The surface that the nanobody covers on its target, a diadenosine tetraphosphate (Ap4A) HIT family hydrolase from Burkholderiales, is largely helical, with loops at its edges and a mixture of nonpolar and charged side chains. All structures and outcomes below come from a structural model, and they are plausible forecasts that no experiment has checked.

The target sequence is: MAATCVLCGADDPAAVTPVCDLGPLRVVRVIDQPDYPAYWRVIWRAHVAEFSDLDAADRLRCMDVVATVERVMLEALAPAKVNLASLGNMVPHLHWHLIARHRLDAHFPQAIWAPRQRESGAGGPFTADWPAIDARIRQALGVDDGQELHLGAGA

The starting nanobody is: QVQLQESGGGLVQAGGSLRLSCAASGRGFSRYIMGWFRQAPGKEREFVAAVSRNGGFTYNADSVKGRFTISRDNAKNTVSLQMNSLKPEDTAVYYCAALPITGSSGTSNDYWGQGTQVTVSS

Predicted complex (target, then binder):
């Protein structure tokens, strides 16, 4: 049990906005990183530290959702690359970062956690109708607007 | 929910090929990750291969990588496993599985077929 784990508790609405809750995992969009507005997380619900702690079926579920979010990001934003990372040194609760990158963003070609390479605005952060992309993610995951497709969740 | 029926099993000599098929009936085939698992006598059921909901990518167990190919046809509600270069250690009952993204392991959300026997003779 991880009573001090920030990912086990309620999400901070100043840091993220919810996209959907599938039961065993949820998707949120990160809103507190001005250089990277095109930034989503896929967060496993149970406090599990490592991807290999999941069995094969749960690993497939994670990867299907991650790939779905990535595909929507690629189609909506045409980025130079989507970065996928599952870190956890600070928060050892299984989650993925999905971050759209372009060649003139603040850190390219480095990870966003490395020292800044340039000032924000040289190529500019992505601009988009973020709620519309969130809706496309929900649709691609089979979640109707305002309604989740949870066969086992909350039932 | 979804009901699954495997076909295509049988006896084959080592080095040979078989194609397994799994027909799904019921609702929402396209909402499931589809997979093949197998169980040899005295062993735990093990993962063989799986395909994403839209068919965009596949996963293979290391023991079958390069020899088996999974595919799905969402219009026909079928998933197939092409098995090439078969070895005696591939002998098992093969199960088709439908894995919802809203389910988790240890729940009754996964759907399984009855299995089809594959026997590879040396």
């Amino acid at each position: 049990m991880a009573a001090t784990c920030v990912l086990c508790g309620a999400d901070d609405p100043a840091a993220v906005t919810p996209v959907c809750d599938l039961g065993p995992l949820r998707v949120v969009r990160v809103i507190d990183q001005p250089d990277y507005p095109a930034y989503w997380r896929v967060i496993w619900r149970a406090h599990v530290a490592e991807f290999s702690d999941l069995d094969a079926a749960d690993r497939l579920r994670c990867m299907d959702v991650v790939a779905t979010v990535e595909r929507v990001m690629l189609e909506a934003l045409a980025p130079a690359k989507v970065n996928l990372a599952s870190l956890g040194n600070m928060v050892p609760h299984l989650h993925w970062h999905l971050i759209a990158r372009h060649r003139l963003d603040a850190h390219f070609p480095q990870a966003i956690w490395a020292p800044r390479q340039r000032e924000s605005g040289a190529g500019g952060p992505f601009t988009a109708d973020w709620p519309a992309i969130d809706a496309r993610i929900r649709q691609a995951l089979g979640v109707d607007d305002g309604q989740e497709l949870h066969l086992g969740a909350g039932a | 929910q979804v009901q699954l029926q495997e076909s295509g099993g049988g006896l084959v000599q080592a080095g040979g090929s078989l194609r397994l098929s799994c027909a799904a009936s019921g609702r929402g085939f396209s909402r499931y990750i589809m997979g093949w698992f197998r169980q040899a006598p005295g062993k735990e059921r093990e993962f063989v291969a799986a395909v994403s909901r839209n068919g965009g990518f596949t996963y293979n167990a290391d023991s079958v990588k390069g020899r088996f190919t999974i595919s799905r046809d969402n219009a026909k509600n079928t998933v197939s496993l092409q098995m090439n270069s078969l070895k005696p250690e591939d002998t098992a009952v093969y199960y088709c599985a439908a894995l919802p993204i809203t389910g988790s392991s240890g729940t009754s959300n996964d759907y399984w077929g009855q299995g089809t026997q594959v026997t590879v003779s040396s």

Numbering runs sequentially along each chain rather than by an antibody scheme. At the outset, the binder's I33 in CDR1, F47 in the framework, and A50 and Y59 in CDR2 gather around the target's A56, L60 and their neighbours. Binder R53 forms a salt bridge with target D64, and binder D110 forms another with target R61. Each trial mutates the best binder so far, called the incumbent, and is judged against it.

The first trial makes S104→G in CDR3, where the serine only grazes the target's P24. In the presence of this mutation, predicted binding appears unaffected. The glycine grazes P24 too, and although binder I101 loses its contact with target D64, the serine side chain seems to contribute little. The starting design remains the incumbent.

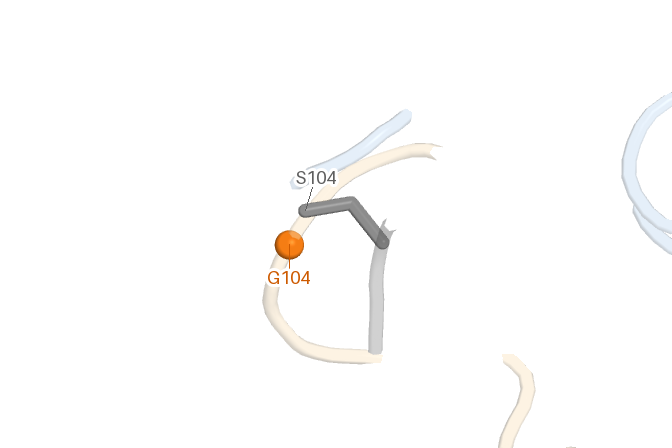
S104→G, with the old binder laid onto the new pose and no target residue near enough to draw; in the close-ups, old side chains are gray, new ones orange and target residues blue. Here and below, any dashes link polar atoms that lie close in one sampled model; the description keeps to bonds found in a majority of the models.

The next trial pairs S52→W in CDR2 with L99→S in CDR3. S52 lies at the fringe of the target's D64, and L99 brushes its A57, L60 and R61. Computed affinity following these mutations turns out far lower, and the model cannot place the binder reliably. Tryptophan may be too bulky so near the helix, or serine may remove useful nonpolar surface, but the two effects cannot be separated.

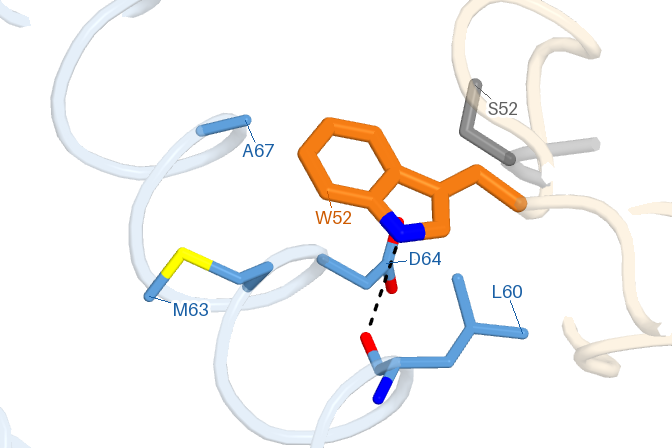
S52→W, shown with target residues L60, M63, D64 and A67.

G103→P alters a CDR3 glycine that makes only glancing contact with the target's P24 and R61. Carrying this mutation, the modelled complex appears much less stable than the incumbent, and no dependable binding mode emerges. Such faint contacts do not account for the loss. More probably, the loop needs a backbone shape or a close approach that glycine allows and proline prevents.

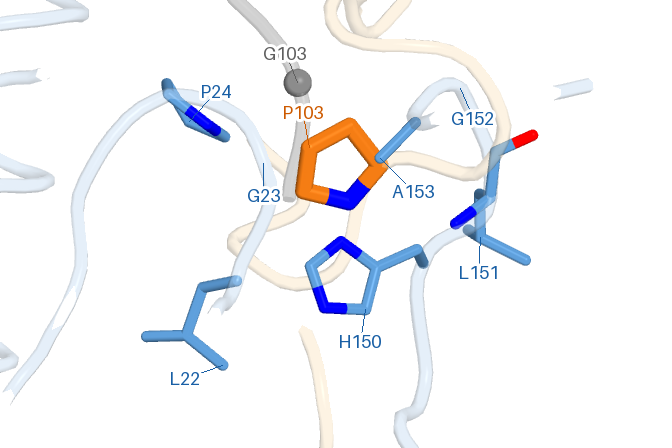
G103→P laid onto the earlier design's pose, with target residues including L22, G23, P24 and L151.

P100→S replaces a CDR3 proline whose backbone is hydrogen-bonded to the target's R61. Following this mutation, the complex shows improved binding in the model. Serine keeps that bond, and binder S108 gains its own to R61, while binder R53 gives up a backbone bond to target D64 and binder Y59 leaves target M63. Removing the proline ring may let CDR3 settle more comfortably against the target. This variant becomes the incumbent.

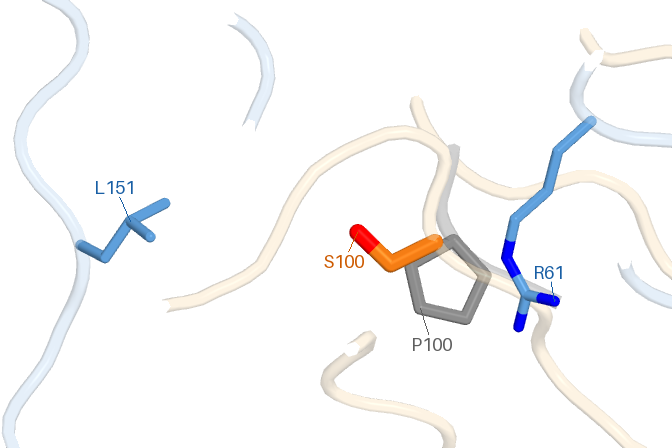
P100→S beside target residues R61 and L151.

L99→A and I101→V shorten two CDR3 side chains together. In the new incumbent, L99 rests against the target's A57, while I101 nestles among its R61, D64, V65 and L141. With both mutations, the nanobody is likely a far poorer binder, and its position on the target becomes uncertain. Smaller side chains would be expected to leave gaps in this nonpolar packing, though either mutation could be responsible.

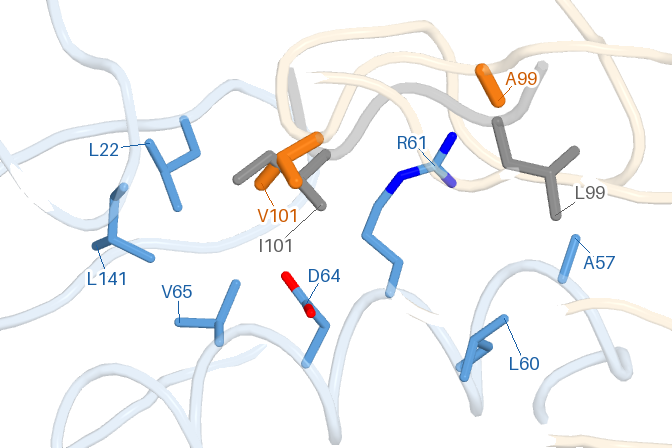
I101→V and L99→A, with target residues including A57, R61, V65 and L141.

S100→R revisits the CDR3 position whose backbone bonds to the target's R61. In the presence of arginine, predicted binding appears diminished. The backbone bond survives, but the binder shifts. Its I33 gains contact with R61 and its R53 regains the backbone bond to target D64, whereas its I101 leaves target V65 and its S108 no longer bonds to R61. The long, positive side chain finds no partner and may unsettle a loop that already lies against an arginine. Serine is retained.

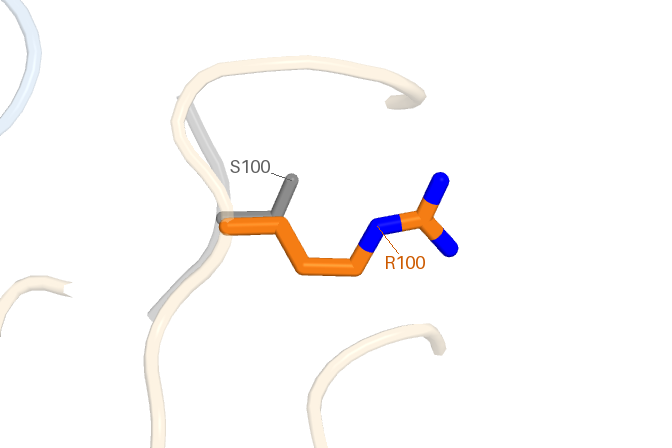
S100→R, with no target residue close enough to be drawn.

S104→A changes a CDR3 serine that now just skims the target's L151 and G152. Computed affinity following this mutation turns out essentially unchanged. The alanine has no persistent contact with the target. Together with the glycine result, this suggests that the hydroxyl at position 104 is dispensable, and the incumbent stands.

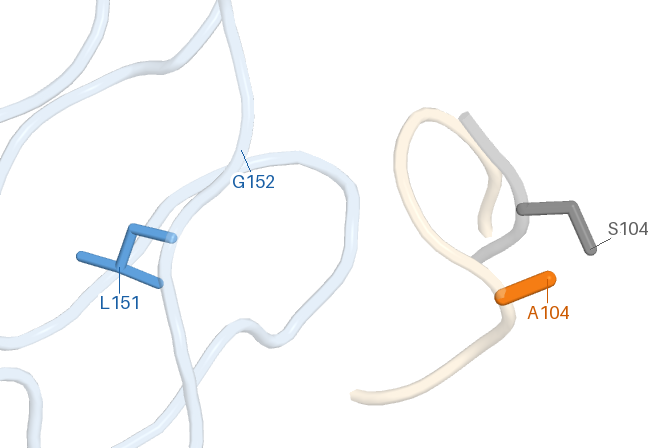
S104→A near target residues L151 and G152.

A50→I in CDR2 is tried with G103→N in CDR3. A50 sits against the target's L60, and G103 in the incumbent makes a backbone-to-backbone hydrogen bond with the target's L22. Carrying both mutations, the modelled complex appears far less stable. The isoleucine touches target A56 as well as L60, and the asparagine bonds through its backbone to target R61 instead of L22. The binder moves, gaining some contacts while its I33, F47 and L99 lose theirs with target D64, L60 and A57, respectively. Added bulk at either site could be displacing it.

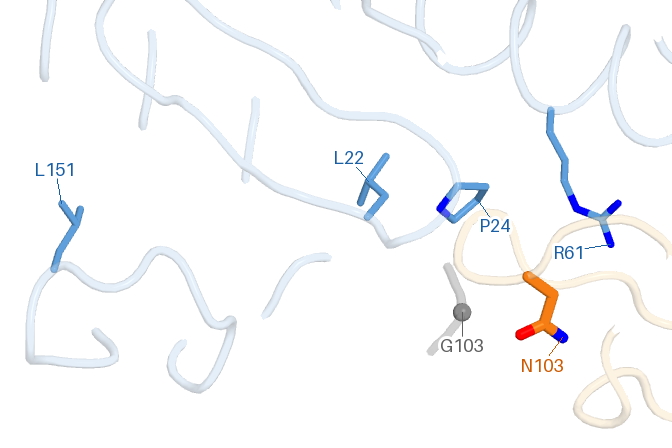
G103→N, shown with target residues L22, P24, R61 and L151.

T102→I and G106→W both fall in CDR3. T102 lies against the target's L22, L149 and L151, while G106 is only loosely in touch with its G23, P24 and R45. Following these mutations, the complex shows about the same predicted binding. The isoleucine keeps only L22, the tryptophan leans on target R45 and A46, and binder S105 gains a backbone hydrogen bond to R45. There is apparently room for a large ring at 106, and gains there may offset losses at 102. Neither mutation is kept.

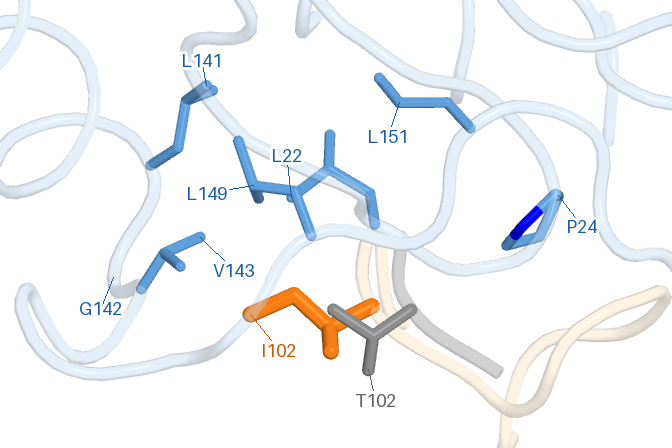
T102→I among target residues including L22, L141, L149 and L151.

Another CDR3 pair combines I101→V, at the isoleucine lodged between the target's R61, D64, V65 and L141, with G106→V, at the glycine bordering its G23, P24 and R45. The result is likely a much weaker binder than the incumbent, and the model finds no convincing arrangement for it. Both variants containing I101→V fare badly, which casts suspicion on the lost methyl group. That mutation is never isolated, however, and a branched valine at 106 could also strain the loop.

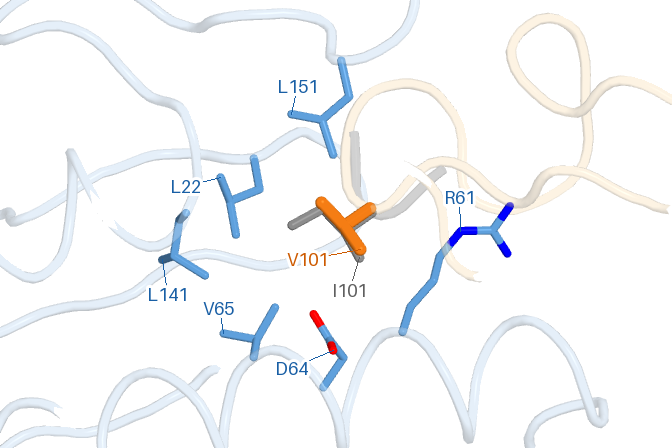
I101→V, with target residues including R61, D64, V65 and L141.

T102→Y and G103→L enlarge adjacent CDR3 residues. The threonine contacts the target's L22, L149 and L151, and the glycine supplies the backbone bond to L22. In the presence of the pair, predicted binding appears greatly diminished. Tyrosine meets target L22 and V143, and leucine meets target G23 and P24, but the backbone bond is gone, the binder shifts and its S108 releases target R61. Every replacement of G103 tried has accompanied a large loss, consistent with a need for glycine, although the tyrosine may share the blame here.

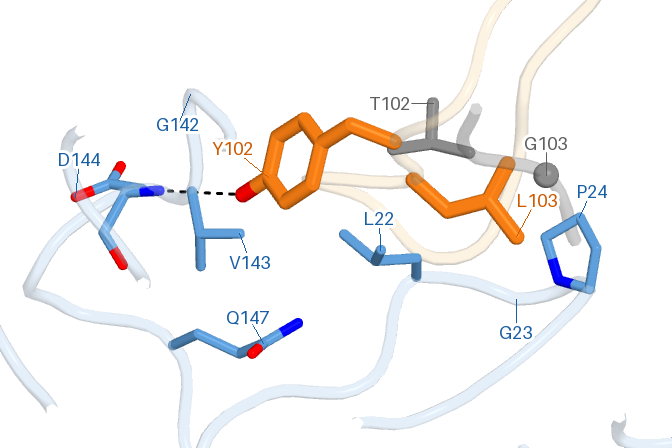
T102→Y and G103→L, with target residues including L22, G23, P24 and V143.

R53→K in CDR2 comes with T107→I in CDR3. Besides lying against the target's D64 and forming a salt bridge to it, R53 hydrogen-bonds to target T68 and the backbone of target A140. T107 has only slight contact with target P24. Computed affinity following these mutations turns out far lower. Lysine preserves the salt bridge but neither hydrogen bond, the isoleucine finds no lasting partner, and binder A50 parts from target L60. The likeliest explanation is that a single amine cannot span the partners reached by arginine's broad guanidinium group, though T107→I may contribute.

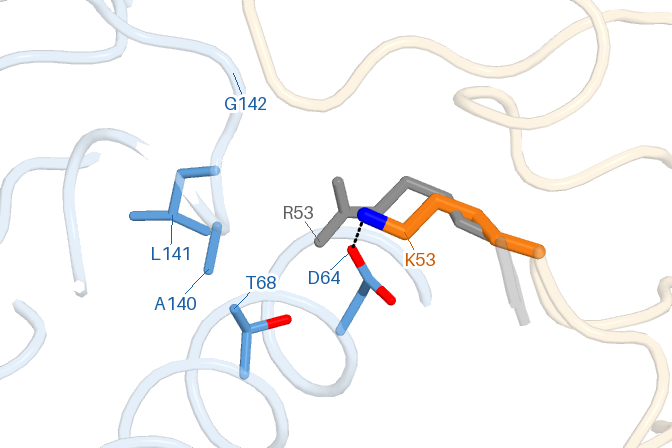
R53→K, shown with target residues D64, T68, A140, L141 and G142.

I33→V in CDR1 and Y59→F in CDR2 are both conservative mutations. Each original residue touches the target's L60, and I33 also touches its D64. Carrying them, the modelled complex appears much less stable than the incumbent and has no well-defined geometry. Only a methyl and a hydroxyl are removed, so the fit around L60 may be exacting. The contacts do not reveal which group matters.

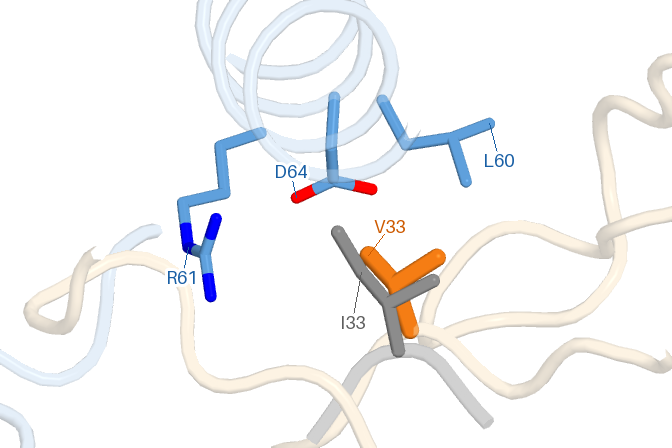
I33→V beside target residues L60, R61 and D64.

G106→S and S108→A are made together in CDR3. G106 hovers near the target's G23, P24 and R45, while S108 both rests on and hydrogen-bonds to its R61. Following these mutations, the complex shows improved predicted binding. The new serine settles against R45, and the alanine stays against R61 without the hydrogen bond, which is thus apparently not essential. Serine may steady the loop and alanine may suit the nonpolar stem of the arginine, but neither can be credited alone. Both join P100→S in the new incumbent.

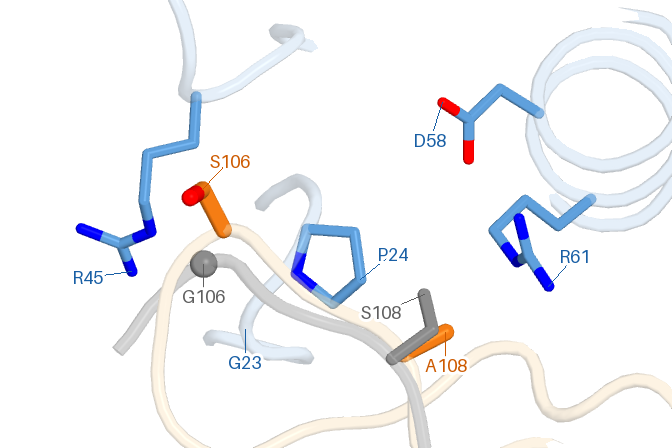
S108→A and G106→S, with target residues G23, P24, R45, D58 and R61.

I101→E puts an acid in place of the CDR3 isoleucine seated among the target's R61, D64, V65 and L141. With this mutation, the nanobody is likely a far poorer binder than the incumbent, and no trustworthy complex is obtained. Although R61 might offer a countercharge, glutamate would also face the acidic D64 and be partly buried against V65 and L141. The site seems to call for a hydrophobic side chain, and the mutation is discarded.

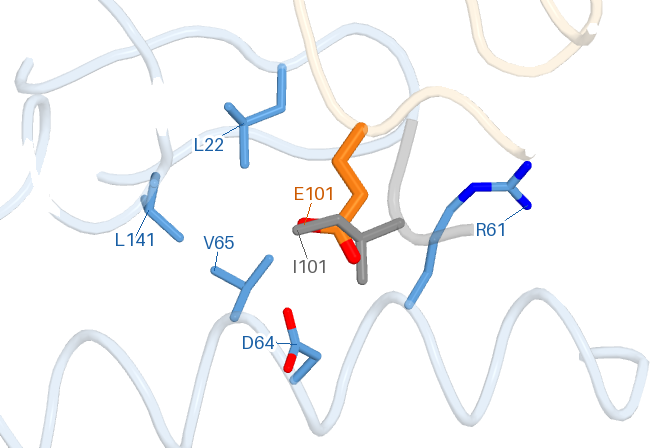
I101→E among target residues L22, R61, D64, V65 and L141.

The best design overall carries P100→S, G106→S and S108→A. It is predicted to bind far better than the starting nanobody, though its modelled interface is only moderately certain.

Its sequence is: QVQLQESGGGLVQAGGSLRLSCAASGRGFSRYIMGWFRQAPGKEREFVAAVSRNGGFTYNADSVKGRFTISRDNAKNTVSLQMNSLKPEDTAVYYCAALSITGSSSTANDYWGQGTQVTVSS

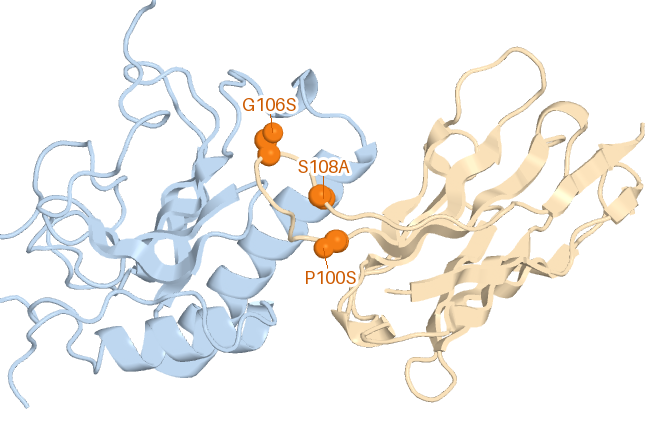
The final complex, with the target in pale blue, the binder in pale orange and the side chains that differ from the start as orange spheres.

For this target, the predictions favor a close nonpolar fit along the helix, flanked by specific polar bonds. The binder's I33, F47, A50 and Y59 surround target L60, its L99 covers target A57, and its I101 reaches target V65 and L141. Arginine at binder position 53 links target D64, T68 and A140, while aspartate at 110 pairs with target R61. Within CDR3, the model prefers serine at 100 to proline or arginine, glycine at 103 for its backbone approach to target L22, and the combination of serine at 106 and alanine at 108 against target R45 and R61. Position 104 accepts each of the small residues tried.

The clearest things to avoid are an acid at 101, proline at 103 and arginine at 100. Paired mutations also argue, less directly, against trimming the residues at 33, 59, 99 and 101, adding bulk at 50, 52 or 103, and exchanging the arginine at 53 for lysine.